Scientist: The target is the transcriptional regulator TrmB from Burkholderiaceae: MSIEESKEVSAIMSNSELFRTPGFDFINDLIARRAKAGINMRVIRTGPGDSRDLWRSSKKDRRELRCAPEDFEMGVTTYLFDDKVSIISSRAEHYALSIQSPEFFAFQMSLFEILWSVSAPVSAS

The starting minibinder is: DEVAEFLQAVLQLLGRNIKVYVEDGELVVEPLGDEKVKVTVGEDENVLLSIELEGNIRITIYRLPQ

Predicted complex (target, then binder):
């Protein structure tokens, strides 16, 4: 993997399951290590709930956050980086899948960009 | 069951003719037709299964901490 392929992380995170799954600590650790490496992050939050005040975009932390349209919900958390699509279950069966595939990654990134373009930025006011 | 269903959906999206199901509490990965798959079980304490497909595709399934 090249450094250029690693310079941005894209994530789609489920609001309704964010604090219920054991995988949340895994995701937070990944985010912390990435931020220290200076890698930018874009986050789309999905599902019911309004937690815009809890998490906001931060140029200092290299994180830009948007909320997906209200009717859009995936029920899982997805990470996209380094030609990998990582899917973390927020259900009772505590698992994660990591799919390393340049073609699948490109496909998922295309879908991410479309969802990003219709997602509402999170702002203080 | 839930893992099998999700893995099946991923393989279908990748256009792969591979059937995934649970039998006797174990995850079964069955290539159909001329599909070629390499399955590796339990390489690390957190890895349940690793699947390698043609085209430099690798799928790894992790059991997360409770």
């Amino acid at each position: 993997m090249s450094i250029e392929e690693s310079k941005e992380v894209s994530a789609i995170m489920s609001n309704s399951e964010l604090f219920r799954t054991p995988g949340f600590d895994f995701i937070n650790d990944l985010i912390a290590r990435r931020a220290k490496a200076g890698i930018n992050m874009r986050v789309i939050r999905t599902g019911p709930g309004d937690s815009r005040d809890l998490w906001r975009s931060s140029k200092k932390d290299r994180r830009e956050l948007r909320c997906a349209p209200e009717d859009f919900e995936m029920g899982v958390t997805t990470y996209l980086f380094d030609d990998k699509v990582s899917i973390i279950s927020s259900r009772a069966e505590h698992y994660a899948l990591s799919i390393q595939s340049p073609e699948f990654f490109a496909f998922q990134m295309s879908l991410f960009e479309i969802l990003w373009s219709v997602s509402a930025p999170v702002s203080a006011s | 069951d839930e893992v099998a269903e999700f893995l099946q959906a991923v393989l279908q999206l990748l256009g792969r003719n591979i059937k995934v199901y649970v039998e006797d509490g174990e995850l079964v990965v069955e290539p159909l037709g001329d599909e070629k798959v390499k399955v590796t079980v339990g390489e690390d304490e957190n890895v349940l299964l690793s699947i390698e497909l043609e085209g430099n595709i690798r799928i790894t399934i992790y059991r997360l901490p409770q």

Every structure and outcome here reflects a computed view of the interface, not a laboratory measurement.

What would you expect from I61S, in the binder's fifth strand?

Colleague: Expect weaker binding, likely. Isoleucine and serine both only graze the target's A96 and L97, so the contacts explain little. A small polar side chain may leave a nonpolar space poorly filled. The starting design remains the running best.

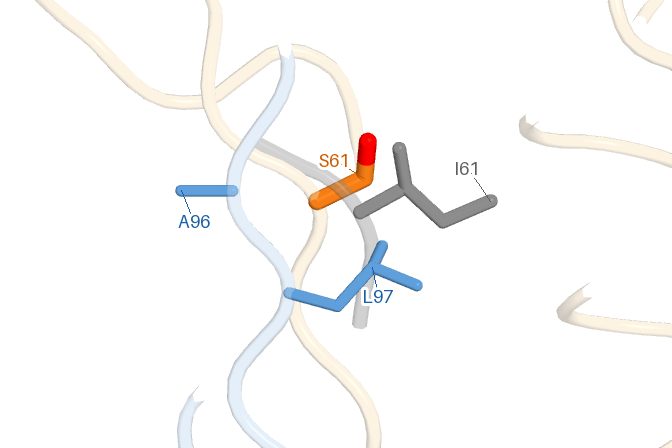
I61S beside target A96 and L97, with the old side chain gray, the new one orange and target residues blue. Only one of the repeated predictions is pictured each time, with dashes for its possible hydrogen bonds; only those that persist from model to model count as bonds in the text.

Scientist: Is complex formation favoured or disfavoured by L14M, in the binder's first helix?

Colleague: Favoured, the prediction says. Leucine rests against target F104, while methionine reaches both F104 and I99, although binder L7 loses contact with target L97. The longer, more flexible chain may fit this hydrophobic patch better. L14M joins the running best.

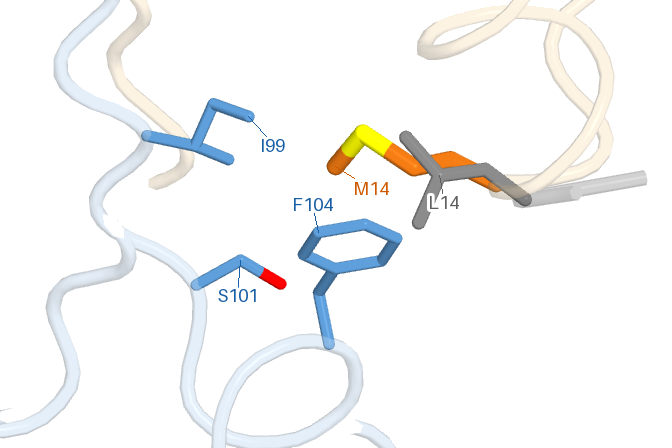
L14M with target I99, S101 and F104.

Scientist: After M14Y at that same position, how well does the binder bind?

Colleague: Less well, by prediction. Tyrosine keeps target F104 but trades I99 for contact and a hydrogen bond with S101. Despite extra packing elsewhere, a rigid ring with a polar tip seems to suit the patch less. M14 stays.

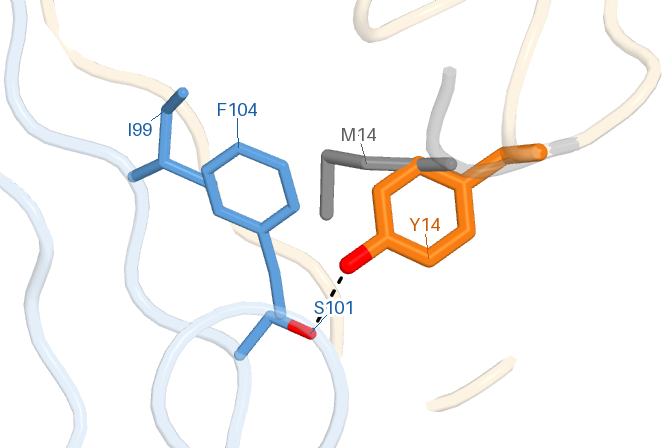
M14Y with target I99, S101 and F104.

Scientist: Does F6M, earlier in that helix, improve recognition of the target?

Colleague: Yes, predicted recognition improves. Methionine meets the same target residues as phenylalanine: I87, Y95 and L97. Binder L7 and I61 now settle against target L97, while binder M14 lets go of target I99. A slimmer side chain may let its neighbours sit closer. F6M is carried forward.

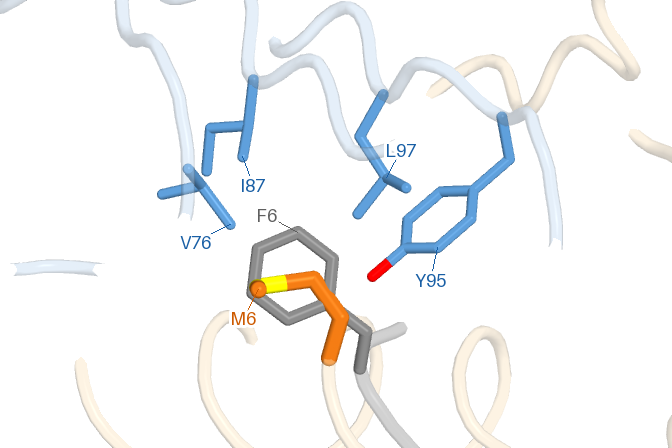
F6M among target V76, I87, Y95 and L97.

Scientist: What would you expect from I59H, in the fifth strand?

Colleague: Expect much weaker binding. Isoleucine lies against target I99, and with histidine the binder cannot be placed with confidence. A polar ring is plausibly costly in that hydrophobic spot, but there is no reliable structure to show it. I59 stays.

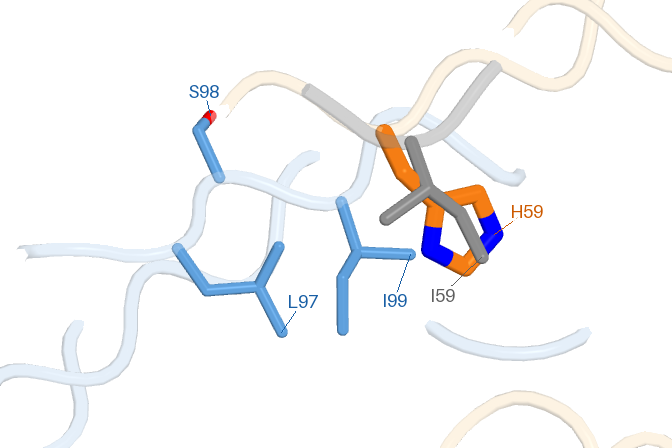
I59H near target L97, S98 and I99.

Scientist: Does L64F, in the loop after that strand, favour or disfavour the complex?

Colleague: Neither; predicted formation is about the same. Both residues make a backbone hydrogen bond to target H94 and lie against H94, Y95 and A96. The ring finds no new partner, and the running best keeps leucine.

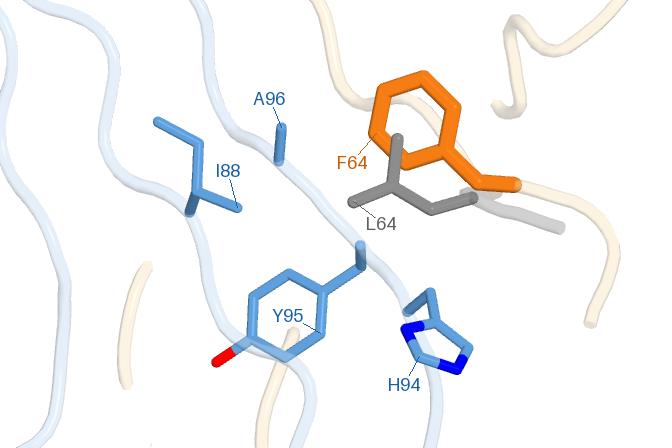
L64F with target I88, H94, Y95 and A96.

Scientist: How well does it bind after M6N+L64V, changing helix and loop together?

Colleague: It is predicted to bind less well. Asparagine gives up methionine's packing against target I87, Y95 and L97, and only brushes S89 and L97. Valine preserves leucine's contacts. That points to the loss of hydrophobic packing at binder position 6, though this round does not separate the edits. Neither is kept.

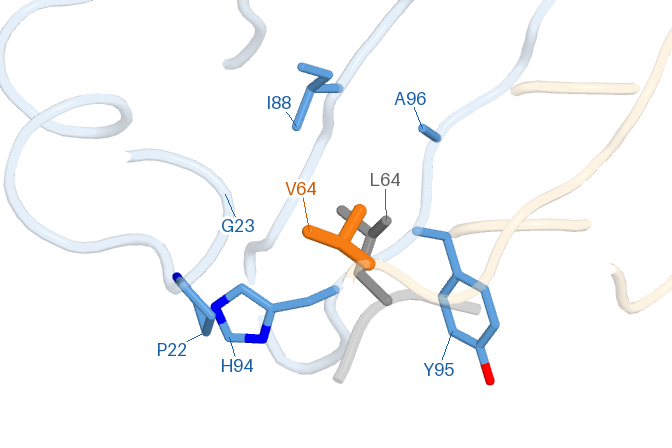
L64V with nearby target residues including H94, Y95 and A96.

Scientist: Does R58I, in the fifth strand, confer better recognition?

Colleague: No; predicted recognition is essentially unaffected. This position pairs with target Q100 through the backbone, which isoleucine does just as arginine did. The positive charge appears dispensable, but with no gain, R58 stays.

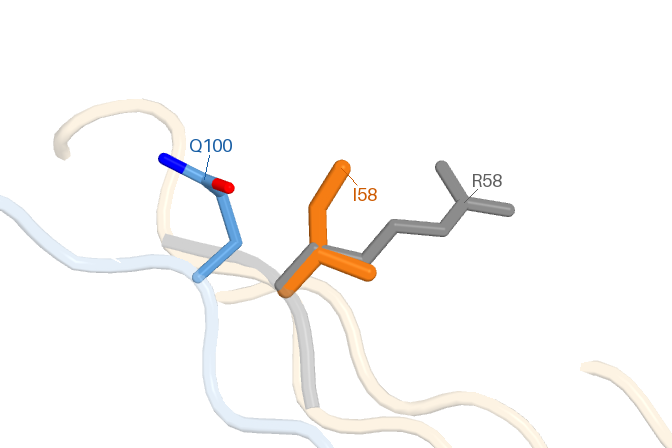
R58I opposite target Q100.

Scientist: What would you expect if L7F+V10F were applied to the first helix?

Colleague: Expect far weaker binding. In the running best, binder L7 touches target L97 and binder V10 touches target I99. With both enlarged, no trustworthy arrangement of the complex emerges. The rings may overcrowd the helix face, though either edit could be responsible. Both are dropped.

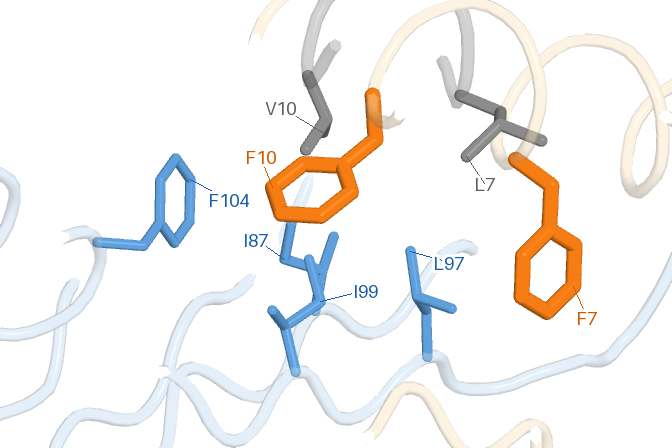
L7F+V10F near target I87, L97, I99 and F104.

Scientist: Is the complex favoured or disfavoured by M6K+M14V, on the same helix?

Colleague: Strongly disfavoured in the prediction. Lysine leaves the target's I87, Y95 and L97 for a salt bridge with E93, and the shorter valine scarcely reaches target F104. Binder V3, L7 and I59 lose their packing too. The charge pair apparently cannot replace so much hydrophobic contact, though each edit's share is unknown. Both methionines stay.

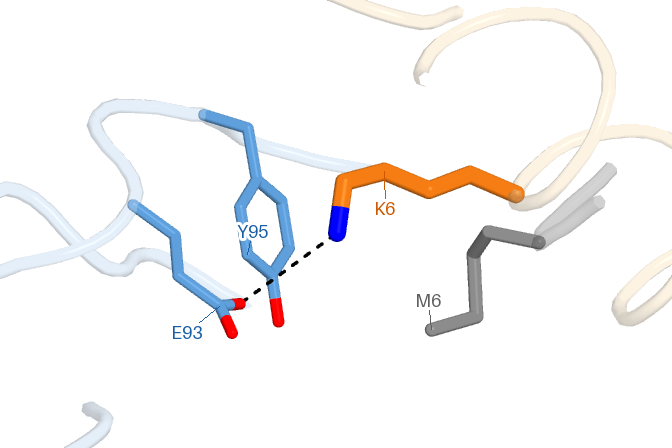
M6K near target E93 and Y95, with the old binder laid onto the new pose.

Scientist: After T60N, in the fifth strand, how well does it bind?

Colleague: About as well as before, by prediction. The backbone hydrogen bond to target S98 survives, suggesting that the main chain does the work here. Binder L13 picks up target F107 without evident benefit. T60 is retained.

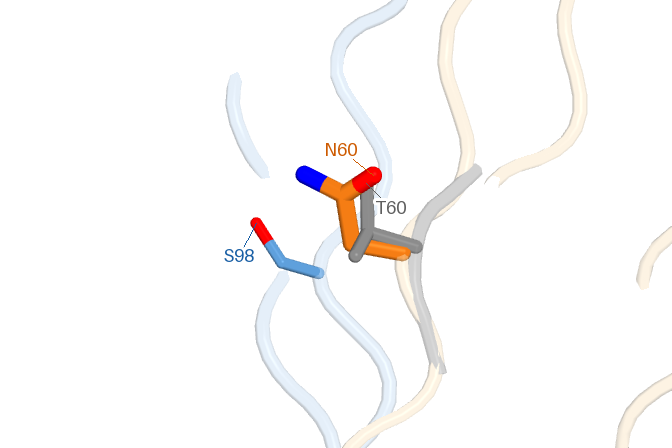
T60N opposite target S98.

Scientist: Does M14S, back in the helix, improve recognition?

Colleague: No, predicted recognition worsens sharply. Methionine leans on target F104, whereas serine only skims S101, E103 and F104. As a lone edit, this is more direct evidence that binder position 14 needs nonpolar reach. The running best keeps M14.

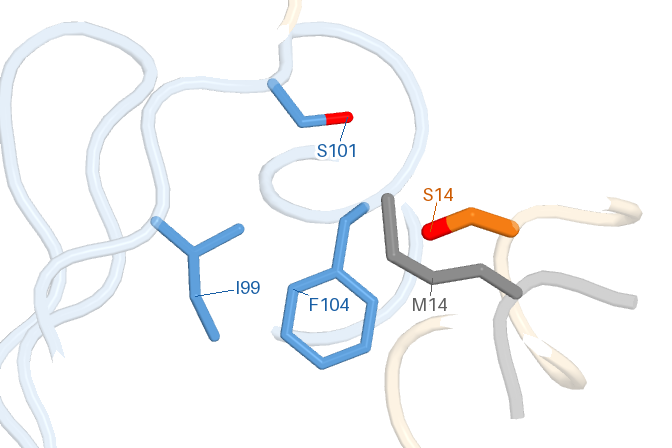
M14S with target I99, S101 and F104.

Scientist: What would you expect from R58N+R63K, both in the fifth strand?

Colleague: Expect roughly unchanged binding. Asparagine maintains the backbone pairing with target Q100. Binder R63 has only glancing contact with target E93 and H94, and lysine merely grazes H94. Neither arginine side chain seems to contribute much, and the edits are not adopted.

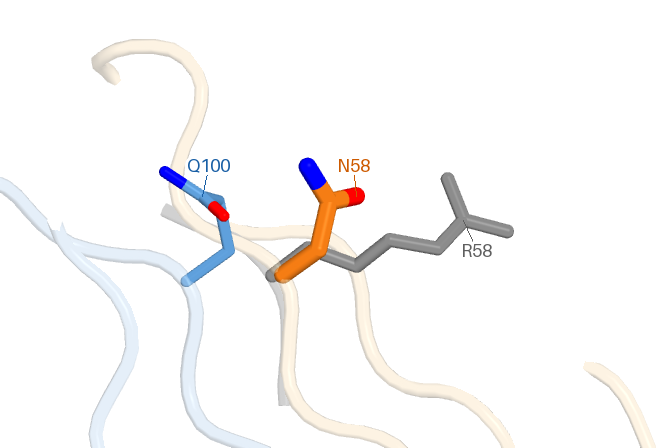
R58N opposite target Q100.

Scientist: Is complex formation favoured or disfavoured by D1P+E2S, in the binder's N-terminal loop?

Colleague: Favoured, as modelled. Aspartate hardly touches target E93, whereas proline sits against target V76 and makes a backbone hydrogen bond to Y95. Serine swaps glutamate's hydrogen bond to the target's A92 backbone, and its packing against Y95, for a backbone hydrogen bond to Y95. Removing negative charge near target E93 may help, as may proline's nonpolar ring, but neither edit can be credited alone. Both enter the running best.

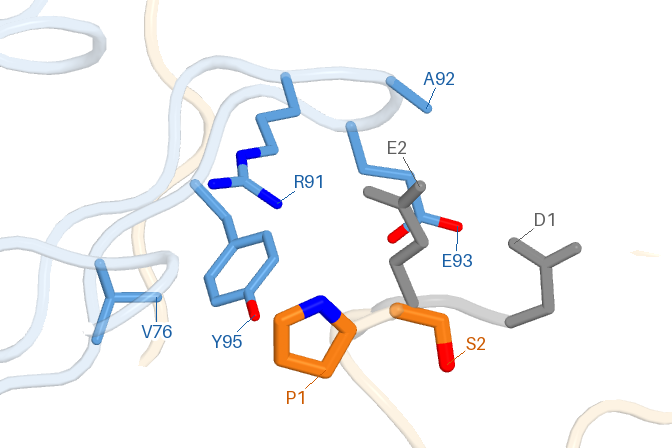
D1P+E2S with target V76, R91, A92, E93 and Y95.

Scientist: How well does it bind after V3N, at the start of the helix?

Colleague: The prediction is about as well as before. Asparagine still lies against target Y95, although valine's backbone hydrogen bond to target E93 is gone. This end of the helix may be exposed enough to accept a polar group. V3 stays.

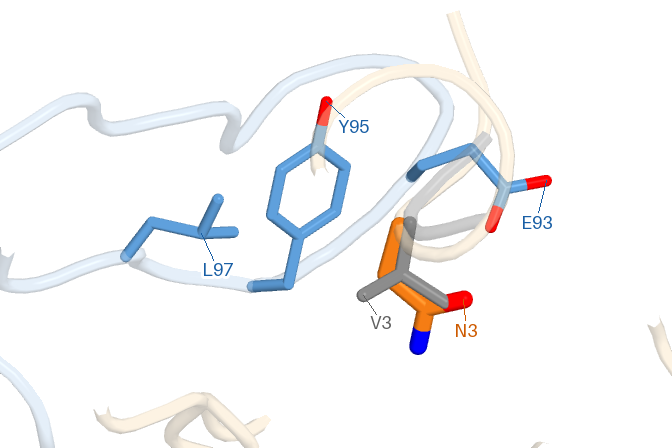
V3N near target E93, Y95 and L97.

Scientist: Does L64E, in the C-terminal loop, confer improved recognition?

Colleague: No; computed recognition hardly changes. Glutamate touches target H94 and hydrogen bonds to it, but loses leucine's backbone pairing there and its contact with Y95 and A96. Elsewhere, binder Y62 gains target F26, while binder M6 loses target L97 and binder Q66 loses target H94. The gains may offset the losses. L64 is retained.

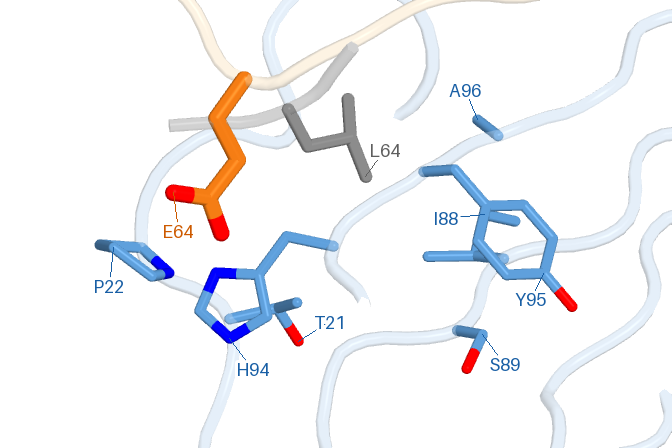
L64E with surrounding target residues including H94, Y95 and A96.

Scientist: What would you expect from I57Y+Y62L, along the fifth strand?

Colleague: Expect weaker binding, likely. The new tyrosine keeps isoleucine's contact with target S101, adds P102 and E103, and hydrogen bonds to E103. Leucine preserves the old tyrosine's backbone bond and packing with target A96. Target L97 gains binder I59 but loses binder M6. These contacts do not explain the decline or show which edit causes it, and neither is kept.

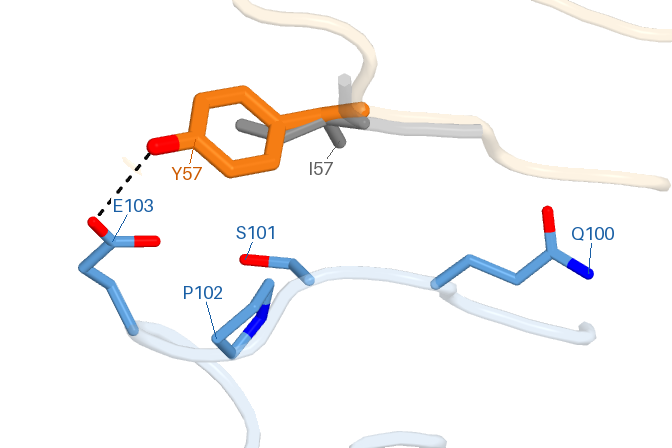
I57Y beside target Q100, S101, P102 and E103.

Scientist: Which design is best overall?

Colleague: The one carrying D1P+E2S+F6M+L14M. It is predicted to bind far better than the start, with a confidently modelled interface. Its sequence is: PSVAEMLQAVLQLMGRNIKVYVEDGELVVEPLGDEKVKVTVGEDENVLLSIELEGNIRITIYRLPQ

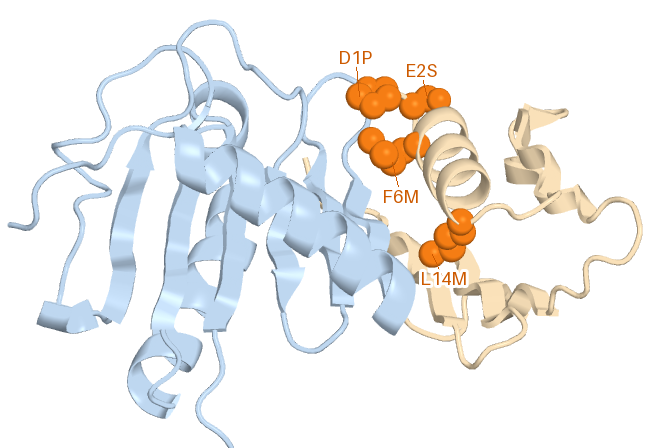
The whole final complex, with the target pale blue, the binder pale orange and side chains that differ from the start as orange spheres.

Scientist: So what does this target want from a binder?

Colleague: The predictions favour a strand paired along the target's own, with a helix covering the adjacent hydrophobic surface. Binder positions 58, 60, 62 and 64 make backbone hydrogen bonds to target Q100, S98, A96 and H94, respectively. Positions 58, 60 and 64 accept other side chains with little effect. Binder positions 59 and 61 face target I99 and L97, and each favours isoleucine over the polar replacement tried.

On the binder's helix, flexible, nonpolar methionine does best among the residues tried at position 6, against target I87, Y95 and L97, and at position 14, against target F104. Binder L7, V10 and L13 complete that face with aliphatic side chains, while position 3 tolerates asparagine. At the N-terminus, proline followed by serine is favoured over the acidic pair near target E93.

The predictions argue against polar or charged residues in the middle of the hydrophobic face, against serine or tyrosine at binder position 14, and against the combinations L7F+V10F and I57Y+Y62L. They favour preserving close hydrophobic packing over trading it for a new hydrogen bond or salt bridge.